Nanobody substitutions against a Methanobacterium DUF4332 protein

The target is a DUF4332 domain-containing protein from an unclassified Methanobacterium, possibly a single domain of it.

Target sequence: MSRNKKEPIDKLNNIGIKNTLHLFNRVKTPDDRNEVASETGLSNDEIMRLTKFCDLSRVKWMGPIFARLFLESKADTVEKLSESNPEILYEKLVEINNSKGYTKAKFVENDVRLCVNIAKMVPNVIKY

Starting nanobody and initial reference, numbered sequentially: EVQLVESGGGLVQPGGSLRLSCAASGFTISSYDMSWVRQAPGKGLEWVSYIDSYNGNINYADSVKGRFTISRDNSKNTLYLQMNSLRAEDTASYYCARLKQAGETSPVWGQGTLVTVSS

The predicted pose of the binder on its target:
Amino acid sequence: MSRNKKEPIDKLNNIGIKNTLHLFNRVKTPDDRNEVASETGLSNDEIMRLTKFCDLSRVKWMGPIFARLFLESKADTVEKLSESNPEILYEKLVEINNSKGYTKAKFVENDVRLCVNIAKMVPNVIKY
Amino acid sequence: EVQLVESGGGLVQPGGSLRLSCAASGFTISSYDMSWVRQAPGKGLEWVSYIDSYNGNINYADSVKGRFTISRDNSKNTLYLQMNSLRAEDTASYYCARLKQAGETSPVWGQGTLVTVSS
């Protein structure tokens, strides 16, 4: 069985990062992320993707499926999501989901509009 | 100084009504998206409603649709939440929020007003 899909989680666990809150508190600045990369051996790209996932996960209305969809779009941080045009973003997410099949559940523009508006209630804490 | 001050909370029986007010100062309320958020005892924050500054779009959480109405009075620089048909599950501290715009790092929150629905 390949460990490659689980390897970043194991490396994070080894330094005491066991959940998204722990990770969020360790990746707030570029220096924080460099430290985590040094301690874990994870690449900068892996750390950045994990950072963006933790950031987006703070938008509690959206589940992890929407967080993954947003990661594949230009709205891949809370700040960018909060500044997005919901109509344009909706069309892009439909395109991404048709291509990659992240969810079989149908979502509508208002679902995306709600995510954008909730992101406006979430502080921009991660310094990229 | 930007400030939001909520009022109108209190004790009410199930089926009753309350109107919450959020007086804004230091900015023009019609220039920002505004929201109501609540926190029941021992629970996390729950978004309740928002009103969009651009086109006036209003949206509600499913749990309050048909019972709560968000509105604003620009002449008084005040946001309102009319709460009808109140249930025990509506018991919470209710917060007014000014949603952040591009270039801002955080929303602005009021200190909240407590609504208790109990017989």
């Amino acid at each position: 069985m390949s460990r490659n899909k689980k390897e970043p989680i194991d490396k994070l666990n080894n330094i005491g990062i066991k959940n998204t809150l722990h990770l969020f508190n360790r990746v707030k600045t570029p220096d924080d992320r460099n430290e985590v990369a040094s301690e874990t051996g994870l690449s900068n790209d892996e750390i950045m993707r994990l950072t963006k996932f933790c950031d987006l996960s703070r938008v509690k209305w959206m589940g992890p499926i929407f967080a993954r969809l947003f990661l594949e779009s230009k709205a891949d941080t809370v700040e960018k999501l909060s500044e997005s045009n919901p109509e344009i973003l909706y069309e892009k997410l439909v395109e991404i989901n048709n291509s990659k099949g992240y969810t079989k559940a149908k979502f509508v523009e208002n679902d995306v509009r709600l995510c954008v508006n909730i992101a406006k209630m979430v502080p921009n804490v991660i310094k990229y | 100084e930007v400030q939001l001050v909520e009022s109108g909370g209190g004790l009410v029986q199930p089926g009753g009504s309350l109107r919450l007010s959020c007086a804004a100062s230091g900015f023009t309320i019609s220039s920002y998206d505004m929201s109501w958020v609540r926190q029941a005892p021992g629970k996390g924050l729950e978004w309740v409603s928002y009103i969009d500054s651009y086109n006036g779009n209003i949206n509600y959480a499913d749990s309050v649709k048909g019972r709560f109405t968000i509105s604003r009075d620009n002449s008084k620089n005040t946001l309102y939440l009319q709460m009808n048909s109140l249930r025990a599950e509506d018991t919470a501290s209710y917060y007014c929020a000014r949603l952040k715009q591009a270039g801002e790092t955080s929303p602005v929150w009021g200190q909240g007003t407590l609504v208790t629905v109990s017989s």

All structures and outcomes here are computed, not measured by experiment.

Q: What happens to binding with arginine in place of the binder's Pro107?

A: Predicted binding gets much weaker, with no reliable pose. In the reference, this CDR3 proline rests against the target's Met121 and Pro123, a nonpolar patch that probably suits a compact ring better than a long, charged chain.

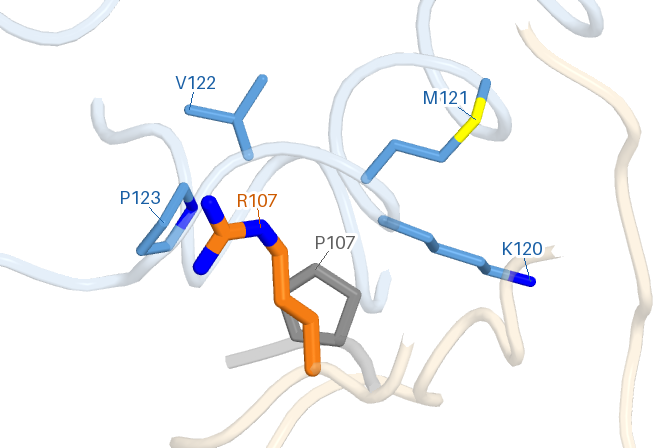
Arginine in place of Pro107, overlaid on the reference pose near target Met121 and Pro123, with the old side chain gray, the new orange and target residues blue. The close-ups each come from a single predicted structure, whose polar contacts are dashed; a bond that most other predictions lack is treated as absent in the text.

Q: Do glycine in place of Ala102 and serine in place of Pro107 favour binding?

A: They strongly disfavour it in the prediction, leaving the pose uncertain. Ala102 lies against the target's Glu83. Both substitutions remove nonpolar surface and may loosen CDR3.

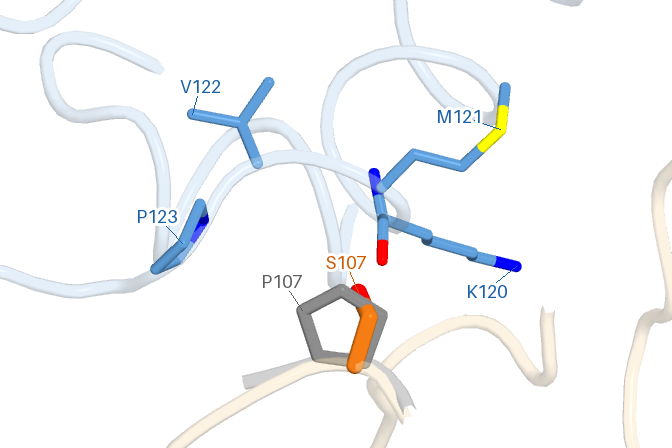
Serine in place of Pro107, overlaid on the reference pose near target Met121 and Pro123.

Q: In what direction, if any, would lysine in place of Ala102 and asparagine in place of Glu104 move binding?

A: Sharply downward, by prediction. Lysine might in principle pair with the target's Glu83, and Glu104 bonds to the target's Asn124 through backbone that asparagine also has. Yet no dependable pose emerges, and the old contacts do not explain why.

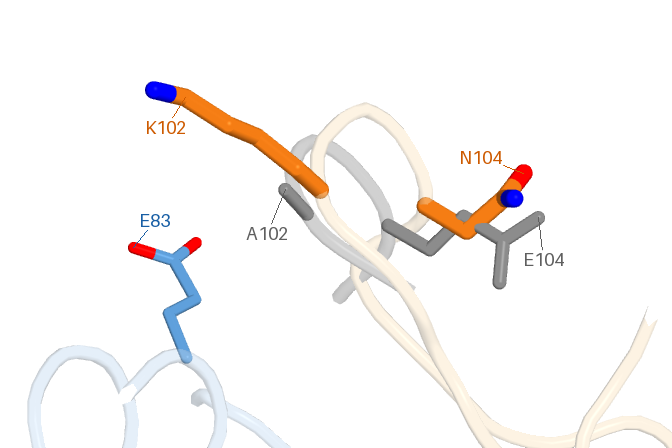
Lysine in place of Ala102 and asparagine in place of Glu104, with target Glu83.

Q: Before I order arginine in place of Lys100, does it hurt binding?

A: Yes, predicted binding suffers badly and the pose is unresolved. In CDR3, Lys100 hydrogen-bonds to the target's Asn124 and the backbone of Ala119, Lys120 and Val122. Arginine keeps the charge, so this site apparently also demands lysine's shape.

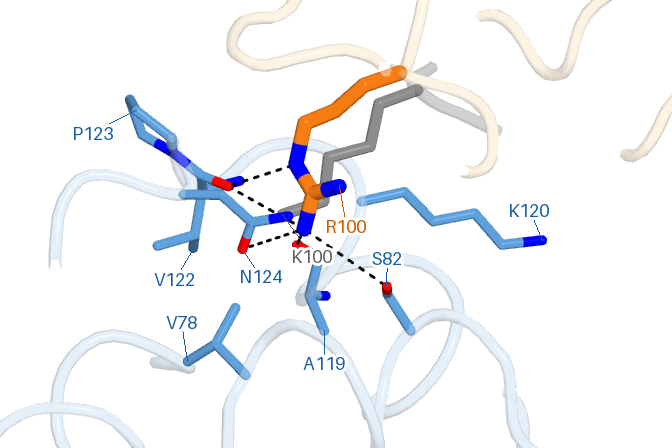
Arginine in place of Lys100, with target Ala119, Lys120, Val122 and Asn124.

Q: Would phenylalanine in place of both Asp33 and Leu99 strengthen the grip?

A: No, the modelled grip is far weaker, without a convincing pose. Asp33 in CDR1 forms a salt bridge with the target's Lys120, which phenylalanine cannot do. Leu99 in CDR3 nestles against that lysine and Met121, where a ring may fit poorly.

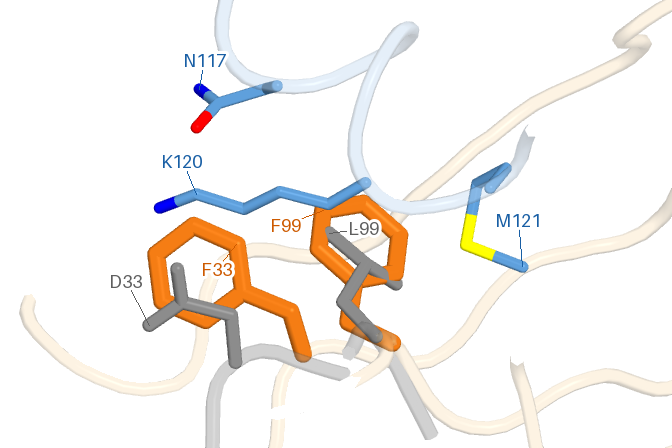
Phenylalanine in place of Asp33 and Leu99, with target Asn117, Lys120 and Met121.

Q: Is the variant with glutamate in place of Lys100 and serine in place of Thr105 a stronger binder?

A: No, it is predicted to be much weaker, and cannot be placed reliably. Glutamate cannot donate lysine's hydrogen bonds to the target backbone, a likely cause. Serine also trims a side chain that lies against the target's Asn124.

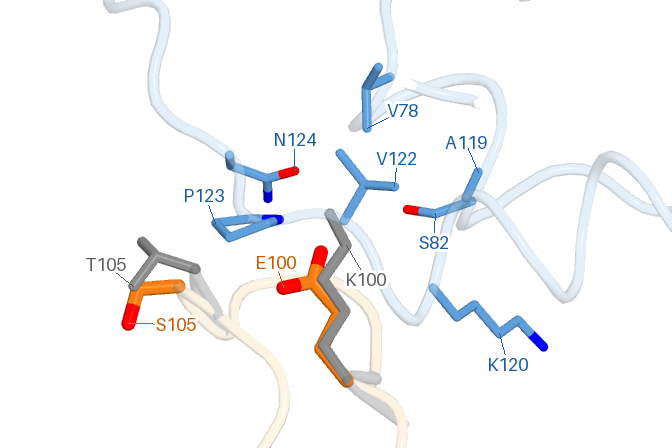
Glutamate in place of Lys100 and serine in place of Thr105, overlaid on the reference pose near target Ala119 through Asn124.

Q: What happens with lysine in place of Gly103 and tryptophan in place of Ser106?

A: Predicted binding falls steeply, and no clear pose remains. The original residues only graze the target's Glu83 and Pro123, respectively. Such faint contacts explain little, though the added bulk could distort CDR3.

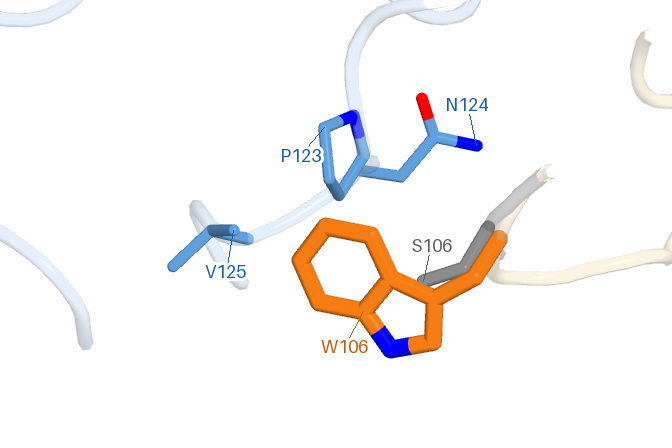
Tryptophan in place of Ser106, overlaid on the reference pose near target Pro123 and Asn124.

Q: Does valine in place of Leu99 favour binding?

A: It heavily disfavours computed binding, with no trustworthy pose. Valine is still hydrophobic, but it is shorter and branches nearer the backbone, so it may miss leucine's fit against the target's Lys120 and Met121.

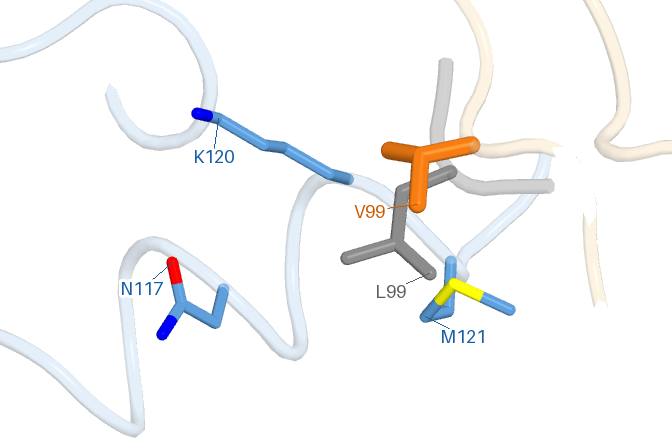
Valine in place of Leu99, with target Asn117, Lys120 and Met121.

Q: Which way would leucine in place of both Ser35 and Tyr50 move binding?

A: Far downward in the model, which finds no secure pose. Tyr50 in CDR2 lies against the target's Leu114 and Asn117 and hydrogen-bonds to the latter, a bond leucine cannot supply. Ser35 in CDR1 just brushes the target's Met121, and enlarging it may cause crowding.

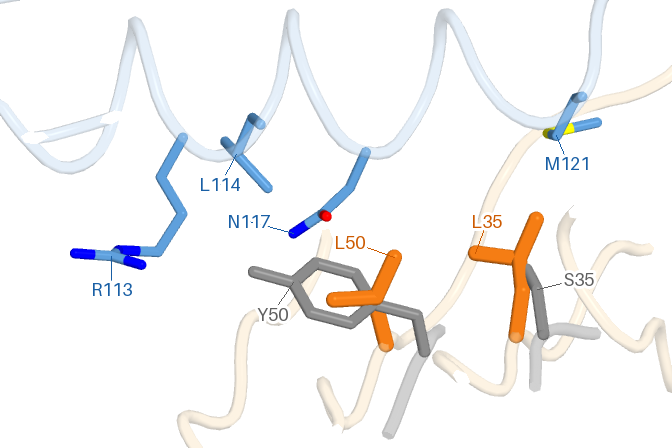
Leucine in place of Ser35 and Tyr50, with target Leu114, Asn117 and Met121.

Q: Before I order glycine in place of Ser35, does it hurt binding?

A: No, it is predicted to help, and this candidate becomes the reference. Glycine makes no steady contact itself, but may let its neighbours resettle. Tyr50 now reaches the target's Met121, Trp47 hydrogen-bonds to the target's Lys60 backbone, and the Gly103 backbone bonds to the target's Glu83. The gain comes despite losing the Asp33 salt bridge, Trp47's contact with target Leu114 and Asn59's bond to target Asn110.

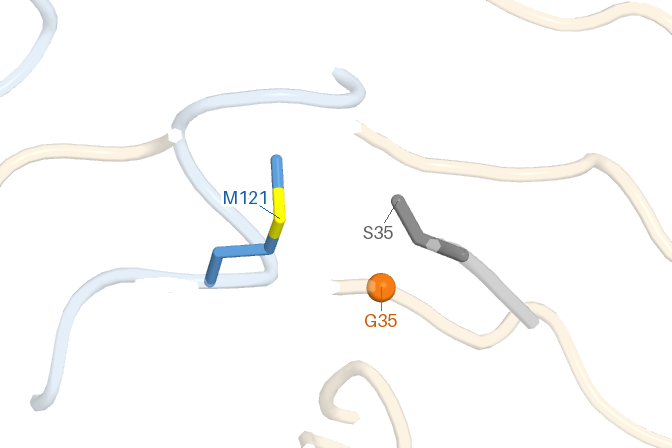
Glycine in place of Ser35, with target Met121.

Q: Would glutamate in place of Asp52 and asparagine in place of Thr105 strengthen the grip?

A: Yes, predicted binding strengthens, and both carry into the reference. Asp52 in CDR2 has no steady partner, whereas the longer glutamate hydrogen-bonds to the target's Asn117. Asn105 keeps the backbone bond to the target's Asn124 and adds packing and another hydrogen bond there. Either could be responsible. Asp33 regains its salt bridge and Trp47 returns from target Lys60 to Leu114, while Trp109 leaves target Pro123.

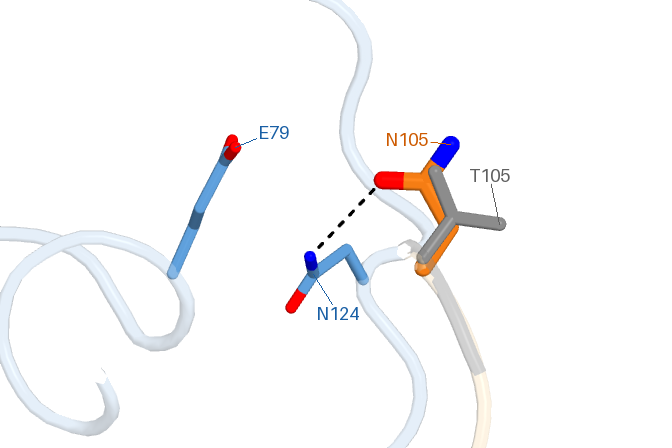
Asparagine in place of Thr105, with target Glu79 and Asn124.

Q: Is the variant with glutamine in place of both Glu52 and Leu99 a stronger binder?

A: No, it is expected to be far weaker. Gln52 loses the hydrogen bond to the target's Asn117. Gln99 still sits against the target's Lys120 and Met121, but brings a polar amide to a greasy spot. The Asp33 salt bridge and the contacts with target Glu83 also disappear.

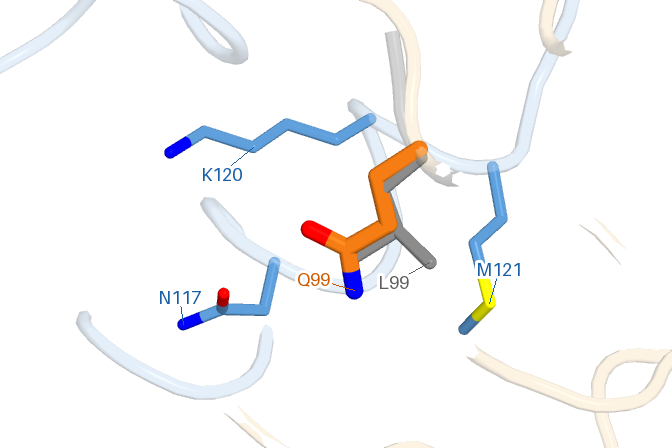
Glutamine in place of Leu99, with target Asn117, Lys120 and Met121.

Q: What happens with tyrosine in place of Leu99?

A: Predicted binding gets weaker. The ring keeps leucine's partners and adds the target's Asn117, while Glu52 pairs with target Arg113 and Asn59 bonds to target Asn110. However, Tyr50 loses target Met121 and Gly103 its bond to target Glu83, suggesting that the bulk displaces other residues.

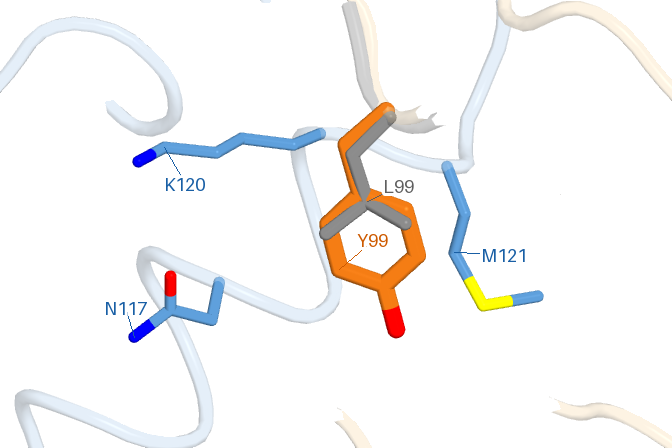
Tyrosine in place of Leu99, with target Asn117, Lys120 and Met121.

Q: Do isoleucine in place of Asn57 and proline in place of Ala102 favour binding?

A: They favour predicted binding, and both join the reference. Asn57 in CDR2 has no lasting contact, but isoleucine leans on the target's Arg113, with which Glu52 now forms a salt bridge. Proline keeps alanine's contact with the target's Glu83 and may stiffen CDR3, though Gly103 loses its bond there. This candidate cannot separate their contributions.

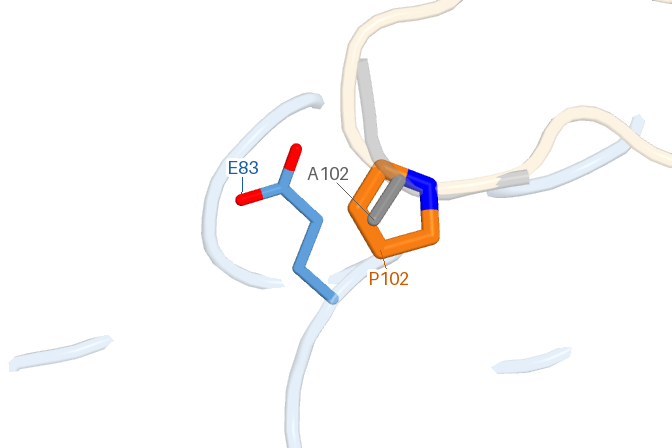
Proline in place of Ala102, with target Glu83.

Q: In what direction would isoleucine in place of Ser106 and glycine in place of Pro107 move binding?

A: Steeply downward, in a prediction with no settled pose. Ser106 hardly meets the target, while glycine removes the ring covering the target's Met121 and Pro123. That loss is the likelier cause, given the result with arginine alone at 107.

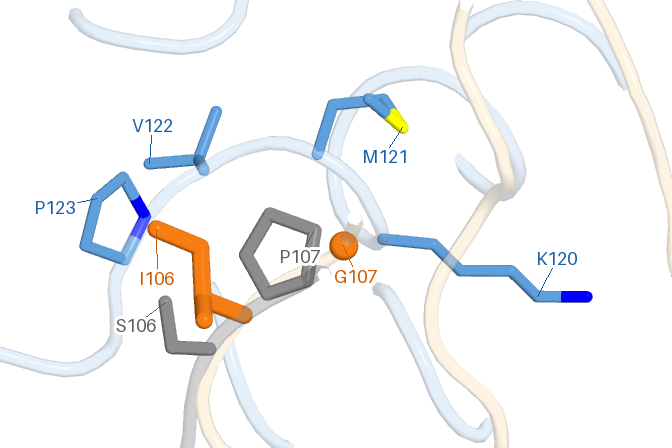
Isoleucine in place of Ser106 and glycine in place of Pro107, with target Met121 and Pro123.

Q: Before I order alanine in place of Pro102 and proline in place of Asn105, do they hurt binding?

A: No, they are essentially neutral in the model, and the reference stays. Alanine still touches the target's Glu83, and Pro105 keeps only the backbone bond to the target's Asn124. Unless the effects cancel, neither replaced side chain seems essential.

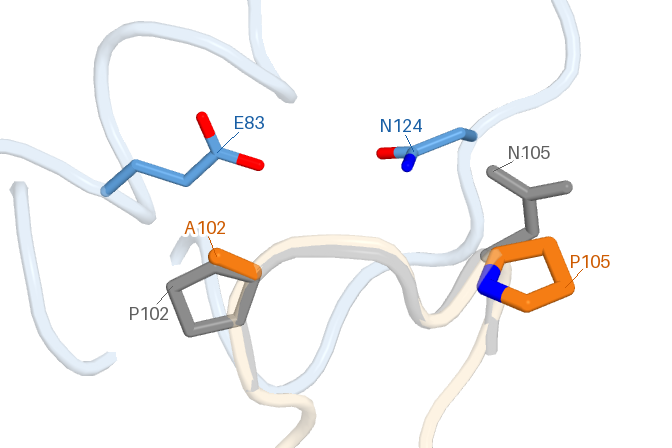
Alanine in place of Pro102 and proline in place of Asn105, with target Glu83 and Asn124.

Q: Would proline in place of Tyr50 and asparagine in place of Lys100 strengthen the grip?

A: No, the predicted grip weakens greatly and the pose becomes unreliable. Proline gives up tyrosine's broad contact with the target's Leu114, Asn117 and Met121, and asparagine probably falls short of the target backbone that lysine reaches. Either might suffice.

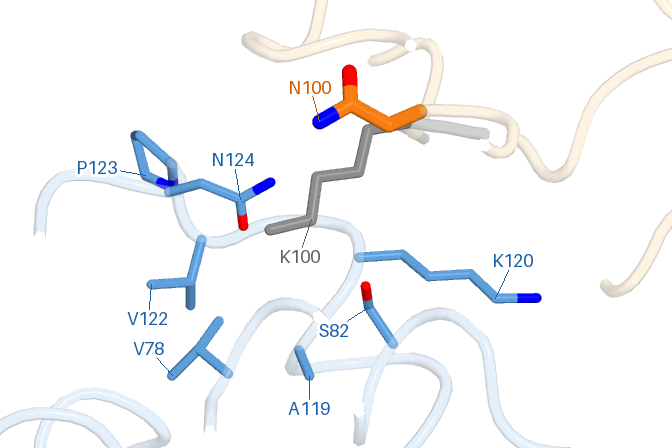
Asparagine in place of Lys100, overlaid on the reference pose near target Ala119 through Asn124.

The best design is the reference carrying Gly35, Glu52, Ile57, Pro102 and Asn105. It is predicted to bind far better than the start, with a confidently modelled interface.

Final sequence: EVQLVESGGGLVQPGGSLRLSCAASGFTISSYDMGWVRQAPGKGLEWVSYIESYNGIINYADSVKGRFTISRDNSKNTLYLQMNSLRAEDTASYYCARLKQPGENSPVWGQGTLVTVSS

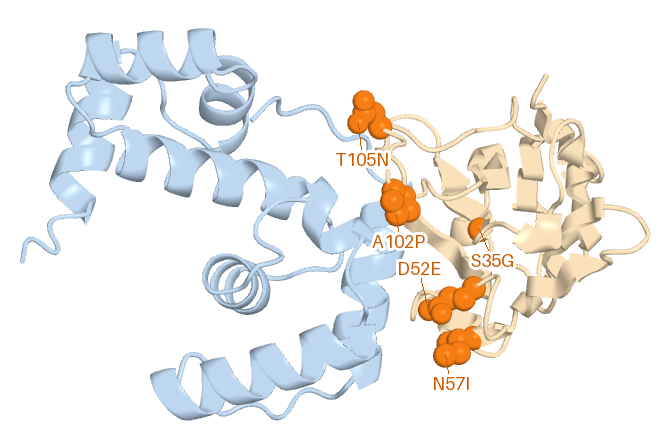
The final complex, with the target pale blue, the binder pale orange and side chains that differ from the start as orange spheres.

For this target, the predictions favour lysine at binder position 100, bonding to the backbone where the target's helix runs into a loop. They favour a close nonpolar fit around the target's Met121, supplied by Trp47, Tyr50, Leu99 and Pro107, with glycine at 35 apparently leaving room. Acidic residues at 33 and 52 meet the target's Lys120 and Arg113, with isoleucine at 57 alongside the arginine. Positions 102 and 105 look more tolerant, with alanine or proline against target Glu83 and a backbone bond to target Asn124.

The predictions argue against replacing Lys100, even with arginine, against replacing Pro107, and against either shrinking or enlarging Leu99. Losing Tyr50 or adding bulk at 103 and 106 also looks risky, though that evidence comes only from paired substitutions.